A nanobody against the ribonuclease VapC from Prosthecobacter, round by round

Picture the patch of target that our binder covers: neighboring helices and the loops beside them, with a large tryptophan near the middle, greasy phenylalanine and leucine side chains to one side, and a cluster of acidic residues to the other. The target is the ribonuclease VapC from Prosthecobacter, the toxin half of a bacterial toxin-antitoxin pair. The binder is a nanobody, a single antibody domain that reaches its target mostly through three loops, CDR1, CDR2 and CDR3.

Target, VapC: MVLADTNVWVDFLKGKNSDQRLGQMLWAGEIVTHWIVIGELAVGGLANRGQFLSDLRELERVEAATERESLVLIENRKLYGRGIRWNDVQLLASCLIHHVPLWTHDRRLHDAAMELGCAWQG
Starting nanobody: QVQLVEYGGGSVQAGGYLRLSCVASGSSISDYDLGWYRQAPGKERELVASIFVFGGTYYADSVKGRFTISRDNAKNTVYLQMNSLKPEDTAVYYCAAKVRGRRGLIYWGQGTQVTVSS

The two are predicted to dock like this:
Amino acid sequence: MVLADTNVWVDFLKGKNSDQRLGQMLWAGEIVTHWIVIGELAVGGLANRGQFLSDLRELERVEAATERESLVLIENRKLYGRGIRWNDVQLLASCLIHHVPLWTHDRRLHDAAMELGCAWQG
Amino acid sequence: QVQLVEYGGGSVQAGGYLRLSCVASGSSISDYDLGWYRQAPGKERELVASIFVFGGTYYADSVKGRFTISRDNAKNTVYLQMNSLKPEDTAVYYCAAKVRGRRGLIYWGQGTQVTVSS
Repeated sequence: MVLADTNVWVDFLKGKNSDQRLGQMLWAGEIVTHWIVIGELAVGGLANRGQFLSDLRELERVEAATERESLVLIENRKLYGRGIRWNDVQLLASCLIHHVPLWTHDRRLHDAAMELGCAWQG
Repeated sequence: QVQLVEYGGGSVQAGGYLRLSCVASGSSISDYDLGWYRQAPGKERELVASIFVFGGTYYADSVKGRFTISRDNAKNTVYLQMNSLKPEDTAVYYCAAKVRGRRGLIYWGQGTQVTVSS
């Protein structure tokens, strides 16, 4: 089970060849979602919007970390001043708590996930 | 429950083309992710292509650029256009439908033979 970040979904929806793995893993039932990722996709320009968002709601979800858990992670692991956004921290915290690998195409977020031991390396 | 029947299999020479159809009954395909599998003699069944309800597609590396999956919800039908066929594409082709949010439940067709001779 792997949490796909928003940019992984965006690359897949644009039909880029490099993201055939998302399609394969979706068919296999290996992709989980998160309310942050759903929200970021929902504010975007979606083709077939109603059906896509309905499909995302059918995926298994990673339970979101609390505000407190996310703020504690920032301080304890010094995630500030590195170009890591608040939404990114919430994904990292959720993945750490629930032992779910994070898949992202953002190099800085990937490096942070590697340091924390939750990066998907596949 | 959805029932699936494949059509369009047959024999063709290498470099040729075929179009497979899979007609569904009992339920609308509009709520299913759909796929095509194939199984050559002595080999495991492998996913060849899939098309999601939201419109995304997946293709196995061995067929990418040559095969195209599509769906026509009004006709309750999924298609596989197979171009530039190779002898290695010889297999029984199965239509598959997968219910979202239900673990591992795949509905299968009975299969159609595709034979590609050199």

Residues are numbered straight along each chain, not by an antibody scheme. Every structure here is a computed model, and every effect on binding is read from a structure predictor's view of the interface; nothing was measured.

At the start, the target's W27 is touched by D33 in CDR1, by S50 and F52 in CDR2, by K98 in CDR3, and by Y37 and L47 from the framework. F52 and F54 of the binder reach the target's F12, and R100 in CDR3 forms a salt bridge with the target's D55. In each round we make substitutions in the parent sequence, the best design so far, and guess what happens.

Round 1. Under L34G/G56A, the interface with the target is predicted to become neither stronger nor weaker, so the parent sequence stays. L34, in CDR1, only grazes W27, and glycine does the same. In CDR2, the new alanine at 56 rests against F12, where glycine hardly reached. A single methyl group is probably too small a gain to matter.

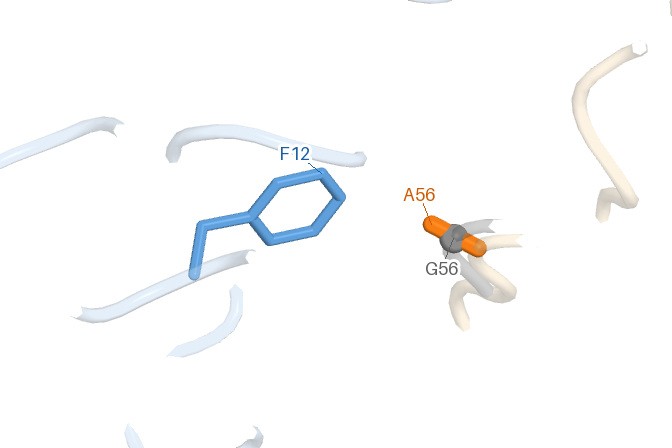
Close-up of G56A, with the old side chain in gray, the new one in orange and the target's F12 in blue. Dashes in these pictures mark polar contacts in a single prediction; some don't hold up in repeat predictions, and the text doesn't count them.

Round 2. Were the binder to take on R102S, the predicted result would be no change in binding, and the parent sequence stays. Position 102 is in CDR3, and neither arginine nor serine holds a lasting contact with the target. That fits the flat outcome.

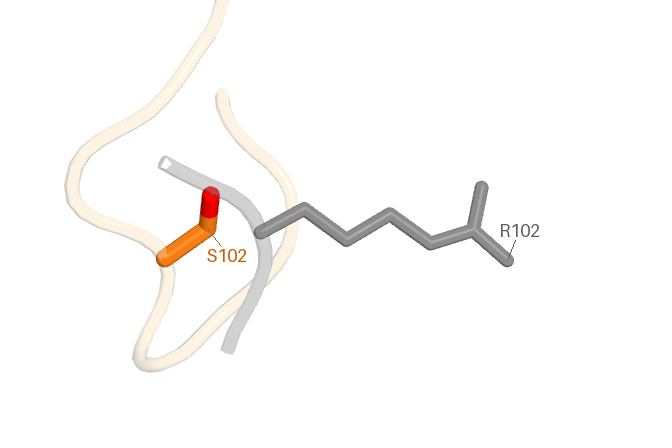
Close-up of R102S, where no target residue is close enough to be drawn.

Round 3. The interface of T57Y/Y58L is likely far worse than that of the parent sequence, which stays. Both residues are in CDR2. Y58 lies against the target's Q20, G23 and Q24, while T57 merely brushes F12 and Q20. The model can't place the variant reliably, so there are no new contacts to read. Losing the tyrosine ring at 58 may contribute, but the pair isn't separated here.

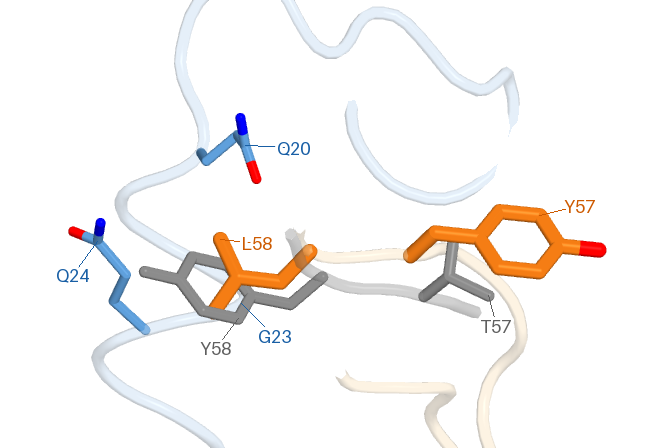
Close-up of Y58L and T57Y, with the target's Q20, G23 and Q24.

Round 4. Introduce V53T/R102L and what you get is a predicted improvement in binding; both substitutions are carried forward. In CDR2, V53 touches Q51 and D55 of the target. Threonine stays there and adds hydrogen bonds to both, a sensible trade beside polar and charged neighbors. L102 makes only slight contact with L26 and G29. The threonine looks like the likelier source of the gain, though the two arrive together.

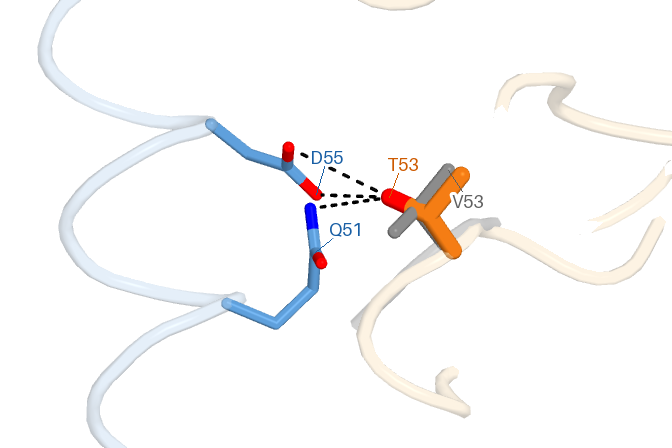
Close-up of V53T, with the target's Q51 and D55.

Round 5. Binding of the target by this binder after D31G/D33N/G56N is predicted to improve, and all three are carried forward. In CDR1, residue 31 touches nothing before or after. D33 sits against W27 but close to the target's D55, another negative charge; asparagine keeps the tryptophan contact without the charge. In CDR2, N56 now touches F12 and L13 and bonds to the backbone of F12. Relief of the repulsion probably helps, but the shares can't be divided.

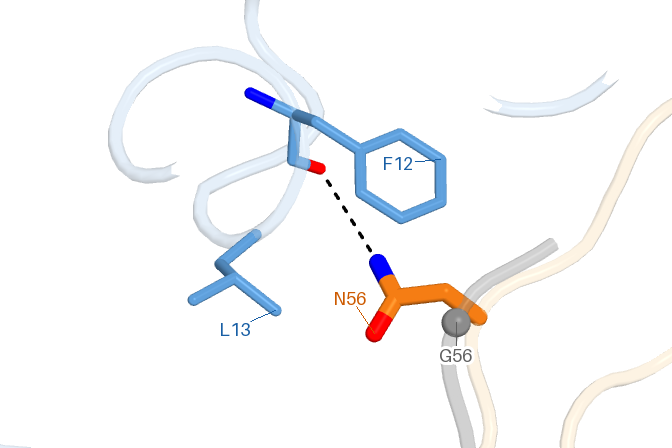
Close-up of G56N, with the target's F12 and L13.

Round 6. Under S50D, the interface with the target is predicted to become much weaker, so the parent sequence stays. S50, in CDR2, rests against W27. With aspartate there, the model finds no dependable arrangement of the complex. A likely reason is that a charged side chain is a poor partner for the tryptophan's largely nonpolar surface.

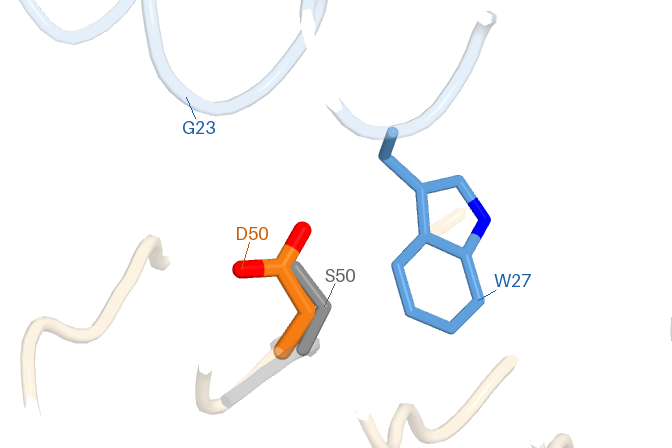
Close-up of S50D, with the target's G23 and W27.

Round 7. Were the binder to take on S50V, the predicted result would be an improvement in binding, and valine is carried forward. It's the same CDR2 position and the same partner, W27, but the polar hydroxyl gives way to a nonpolar side chain. A96 in CDR3 also touches the tryptophan again, while K64 in the framework drops a hydrogen bond to the backbone of S18. The better hydrophobic match at W27 presumably outweighs that loss.

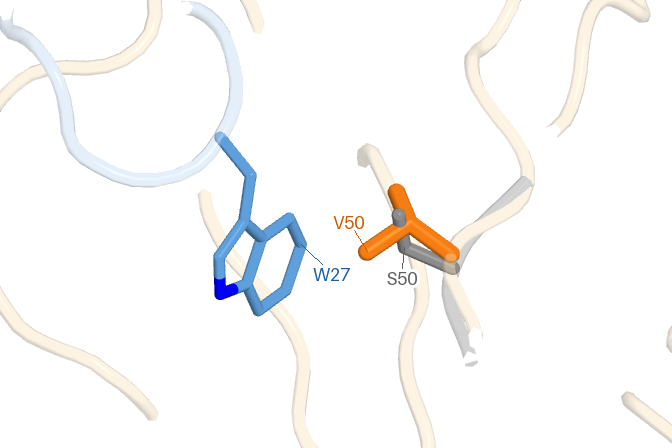
Close-up of S50V, with the target's W27.

Round 8. The interface of Y58Q is likely worse than that of the parent sequence, which stays. This CDR2 tyrosine covers Q20, G23 and Q24; glutamine still meets the first two but lets go of Q24. With only one substitution in play, the loss belongs to position 58, probably because glutamine lacks the broad aromatic surface.

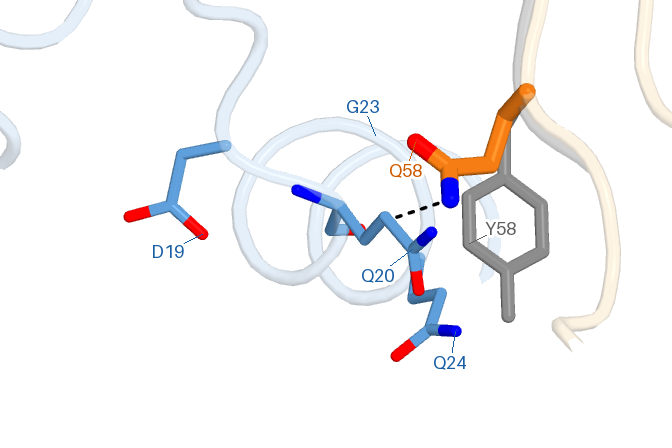
Close-up of Y58Q, with the target's D19, Q20, G23 and Q24.

Round 9. Introduce V50P/F52Y/T53I and what you get is a large predicted decline in binding; the parent sequence stays. These are three neighbors in CDR2. V50 touches W27, F52 touches F12, G23, L26 and W27, and T53 meets Q51 and D55, with a hydrogen bond to D55. The variant has no reliable pose, so we can't say which change does the damage. Isoleucine, at least, can't replace threonine's side-chain hydrogen bond.

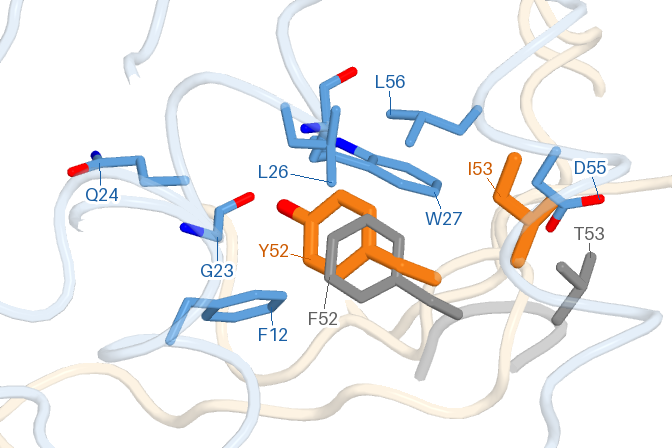
Close-up of F52Y and T53I, laid onto the earlier design's pose, with the target's F12, G23, Q24, L26, W27, D55 and L56.

Round 10. Binding of the target by this binder after N33S/V50T/L102I is predicted to deteriorate, so the parent sequence stays. Serine at 33 and threonine at 50 both keep touching W27. In CDR3, I102 gains contact with L26 and L59, and R103 bonds to the backbone of E58. The contacts look richer, yet the prediction is worse. Putting a hydroxyl back at position 50, against the tryptophan, is one plausible cost.

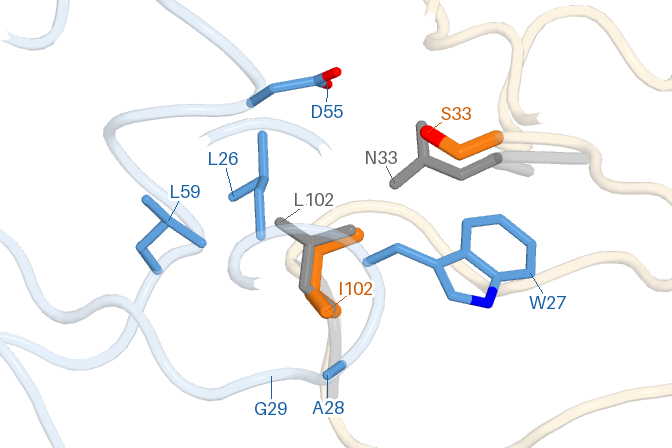
Close-up of L102I and N33S, with the target's L26, W27, A28, G29, D55 and L59.

Round 11. Under F52T/F54L/N56H, the interface with the target is predicted to become much weaker, and the parent sequence stays. All three are in CDR2. F52 and F54 are the binder's aromatic contacts to F12, and they also reach W27 and D55 respectively; N56 touches F12 as well. No trustworthy pose comes back. Removing two aromatic rings from a greasy patch is a likely cause, though histidine's part is unknown.

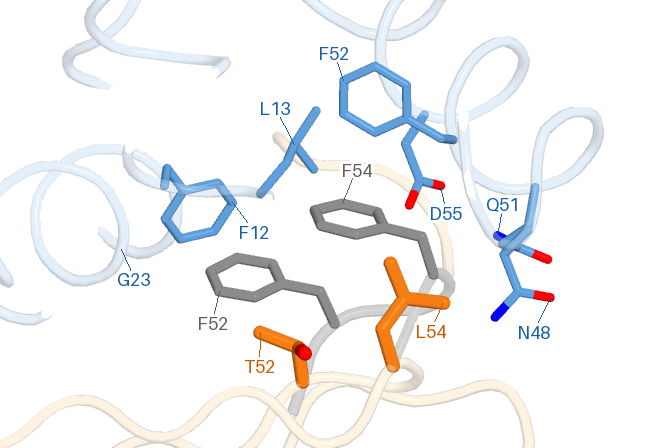
Close-up of F54L and F52T, with the target's F12, L13, G23, N48, Q51, F52 and D55.

Round 12. Were the binder to take on A96W/R100H/G101Y, the predicted result would be a large loss of binding; the parent sequence stays. This is all CDR3. W96 still touches W27, and Y101 gains L26 and L59. But R100 had a salt bridge with D55 and a hydrogen bond to S54, and histidine keeps neither, touching E58 instead. The missing salt bridge is a reasonable suspect, with the two bulky newcomers not excluded.

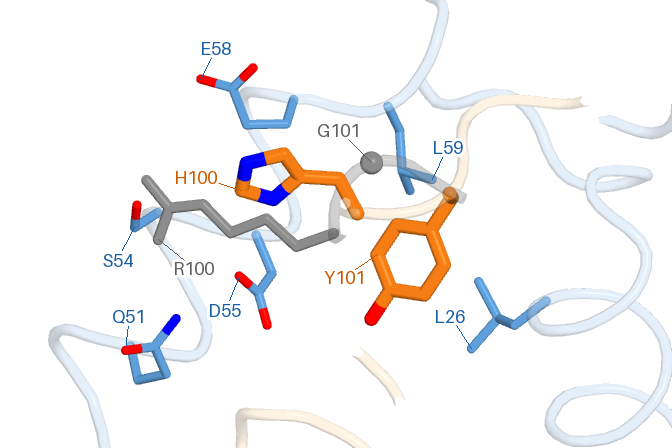
Close-up of R100H and G101Y, with the target's L26, Q51, S54, D55, E58 and L59.

Round 13. The interface of V50S/R100S is likely worse than that of the parent sequence, which stays. S50 still touches W27, but A96 no longer does. S100 only grazes E58, and the bonds to D55 and S54 are gone. Serine carries no charge to answer the aspartate, which probably costs something, alongside the return of a polar residue at 50.

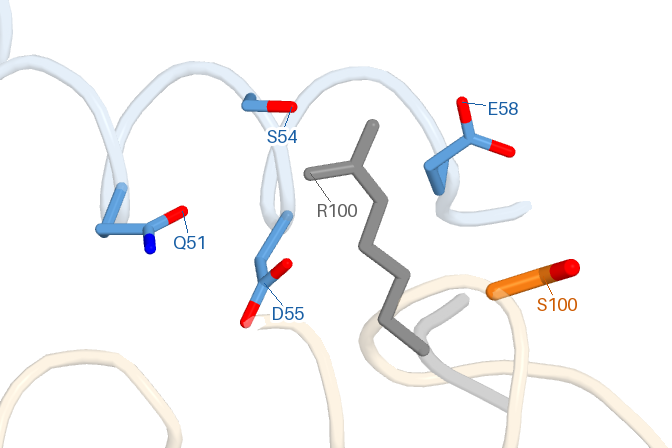
Close-up of R100S, with the target's Q51, S54, D55 and E58.

Round 14. Introduce G55H/L102M and what you get is no predicted shift in binding, so the parent sequence stays. H55, in CDR2, grazes N48 just as glycine does. In CDR3, neither leucine nor methionine at 102 settles against the target. Little contact changes, and little follows.

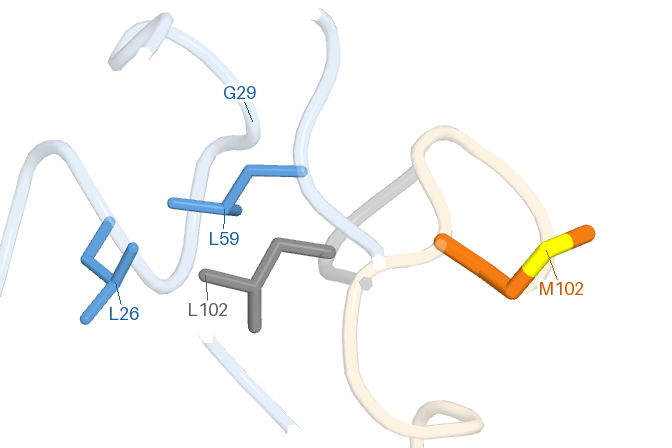
Close-up of L102M, with the target's L26, G29 and L59.

Round 15. Binding of the target by this binder after A96I/K98V is predicted to deteriorate sharply; the parent sequence stays. Both CDR3 residues go on touching W27, but valine can't make K98's hydrogen bond to the tryptophan's backbone, and F52 loses its contact with W27. The lost hydrogen bond likely hurts; the larger side chain at 96 may too.

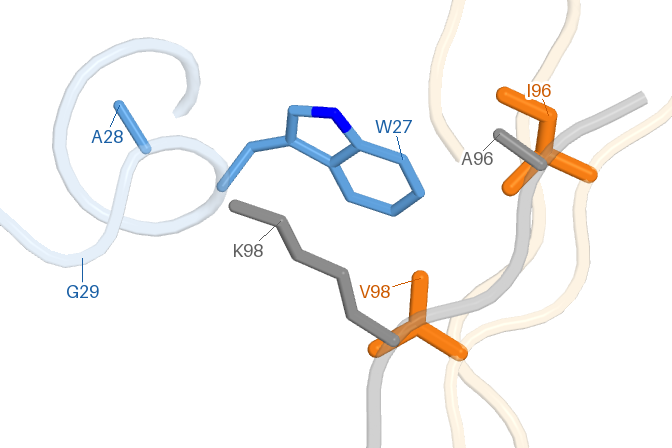
Close-up of K98V and A96I, with the target's W27, A28 and G29.

Round 16. Under N33D/V50S, the interface with the target is predicted to become much weaker, and the parent sequence stays. Both new residues still touch W27, though A96 doesn't. The aspartate at 33 is again near the target's D55, and like charges repel, which probably explains part of the drop.

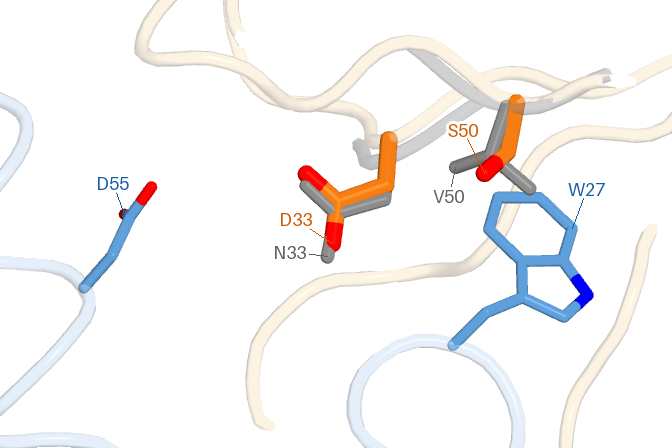
Close-up of N33D and V50S, with the target's W27 and D55.

Round 17. Were the binder to take on T53I/N56L, the predicted result would be a large loss of binding, so the parent sequence stays. I53 still touches Q51 but gives up D55, hydrogen bond included. L56 keeps F12 and adds L13, while F54 lets go of L13. Extra greasy contact evidently doesn't compensate; the lost polar bond at 53 is the likelier problem.

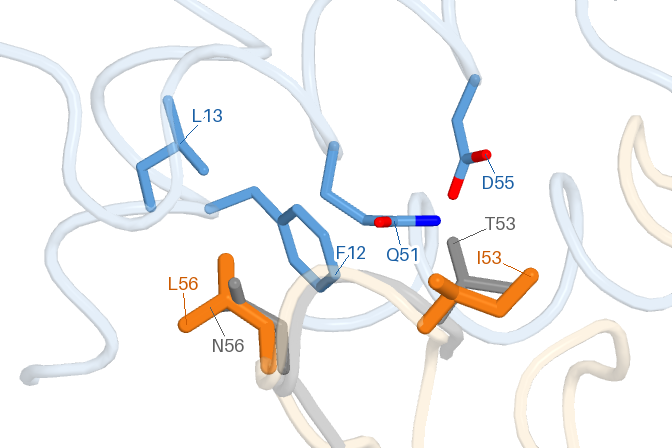
Close-up of N56L and T53I, with the target's F12, L13, Q51 and D55.

Round 18. The interface of L102I is likely equal to that of the parent sequence, which stays. Neither side chain makes a steady contact, so the result is unsurprising.

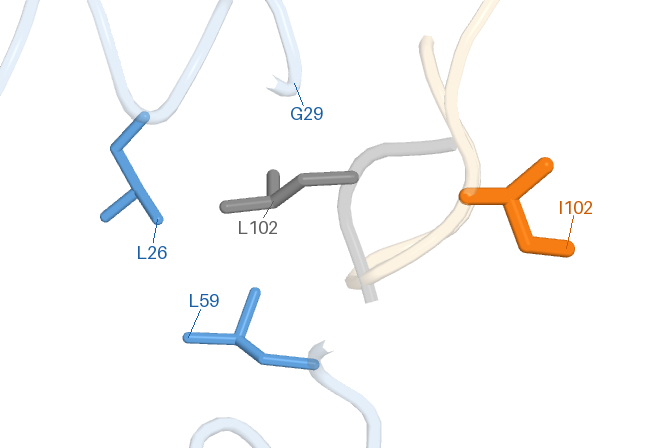
Close-up of L102I, with the target's L26, G29 and L59.

That leaves the design from round 7 as the overall best, predicted to bind far better than the starting nanobody. It carries D31G, D33N, S50V, V53T, G56N and R102L.

Final nanobody: QVQLVEYGGGSVQAGGYLRLSCVASGSSISGYNLGWYRQAPGKERELVAVIFTFGNTYYADSVKGRFTISRDNAKNTVYLQMNSLKPEDTAVYYCAAKVRGLRGLIYWGQGTQVTVSS

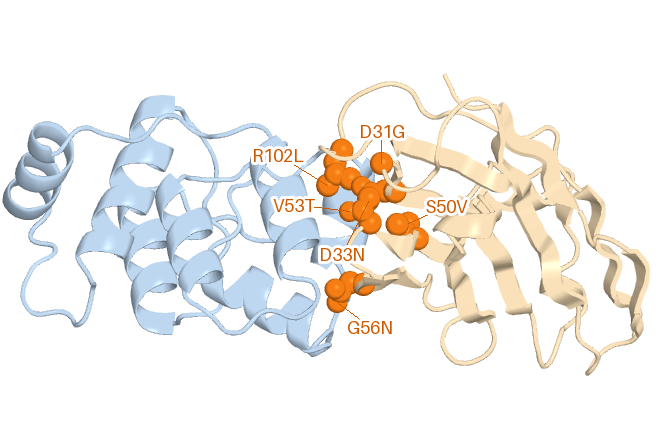
The whole final complex, with the target in pale blue, the binder in pale orange and the side chains that differ from the start as orange spheres.

So what does this target want from a binder? Around W27, the predictions favor a small nonpolar residue at 50: valine beats serine on its own, and aspartate fails badly. Position 33 should touch the same tryptophan without a negative charge, because D55 is close by; that lesson rests on combined changes. K98, which bonds to the W27 backbone, also seems worth keeping.

Toward F12, the predictions favor aromatic residues at 52 and 54, though neither was tested alone. Asparagine at 56 arrives in a winning set, but its own share is unknown. Tyrosine at 58 has the clearer case, since glutamine alone weakens the prediction.

Facing D55, favor a hydrogen-bonding threonine at 53 and a positively charged arginine at 100. Isoleucine at 53 and uncharged or weakly basic replacements at 100 appear only in losing combinations. Position 102 is forgiving, and effort is better spent elsewhere. Above all, judge a contact by its chemistry: several variants here keep or gain contacts and are still predicted to bind worse.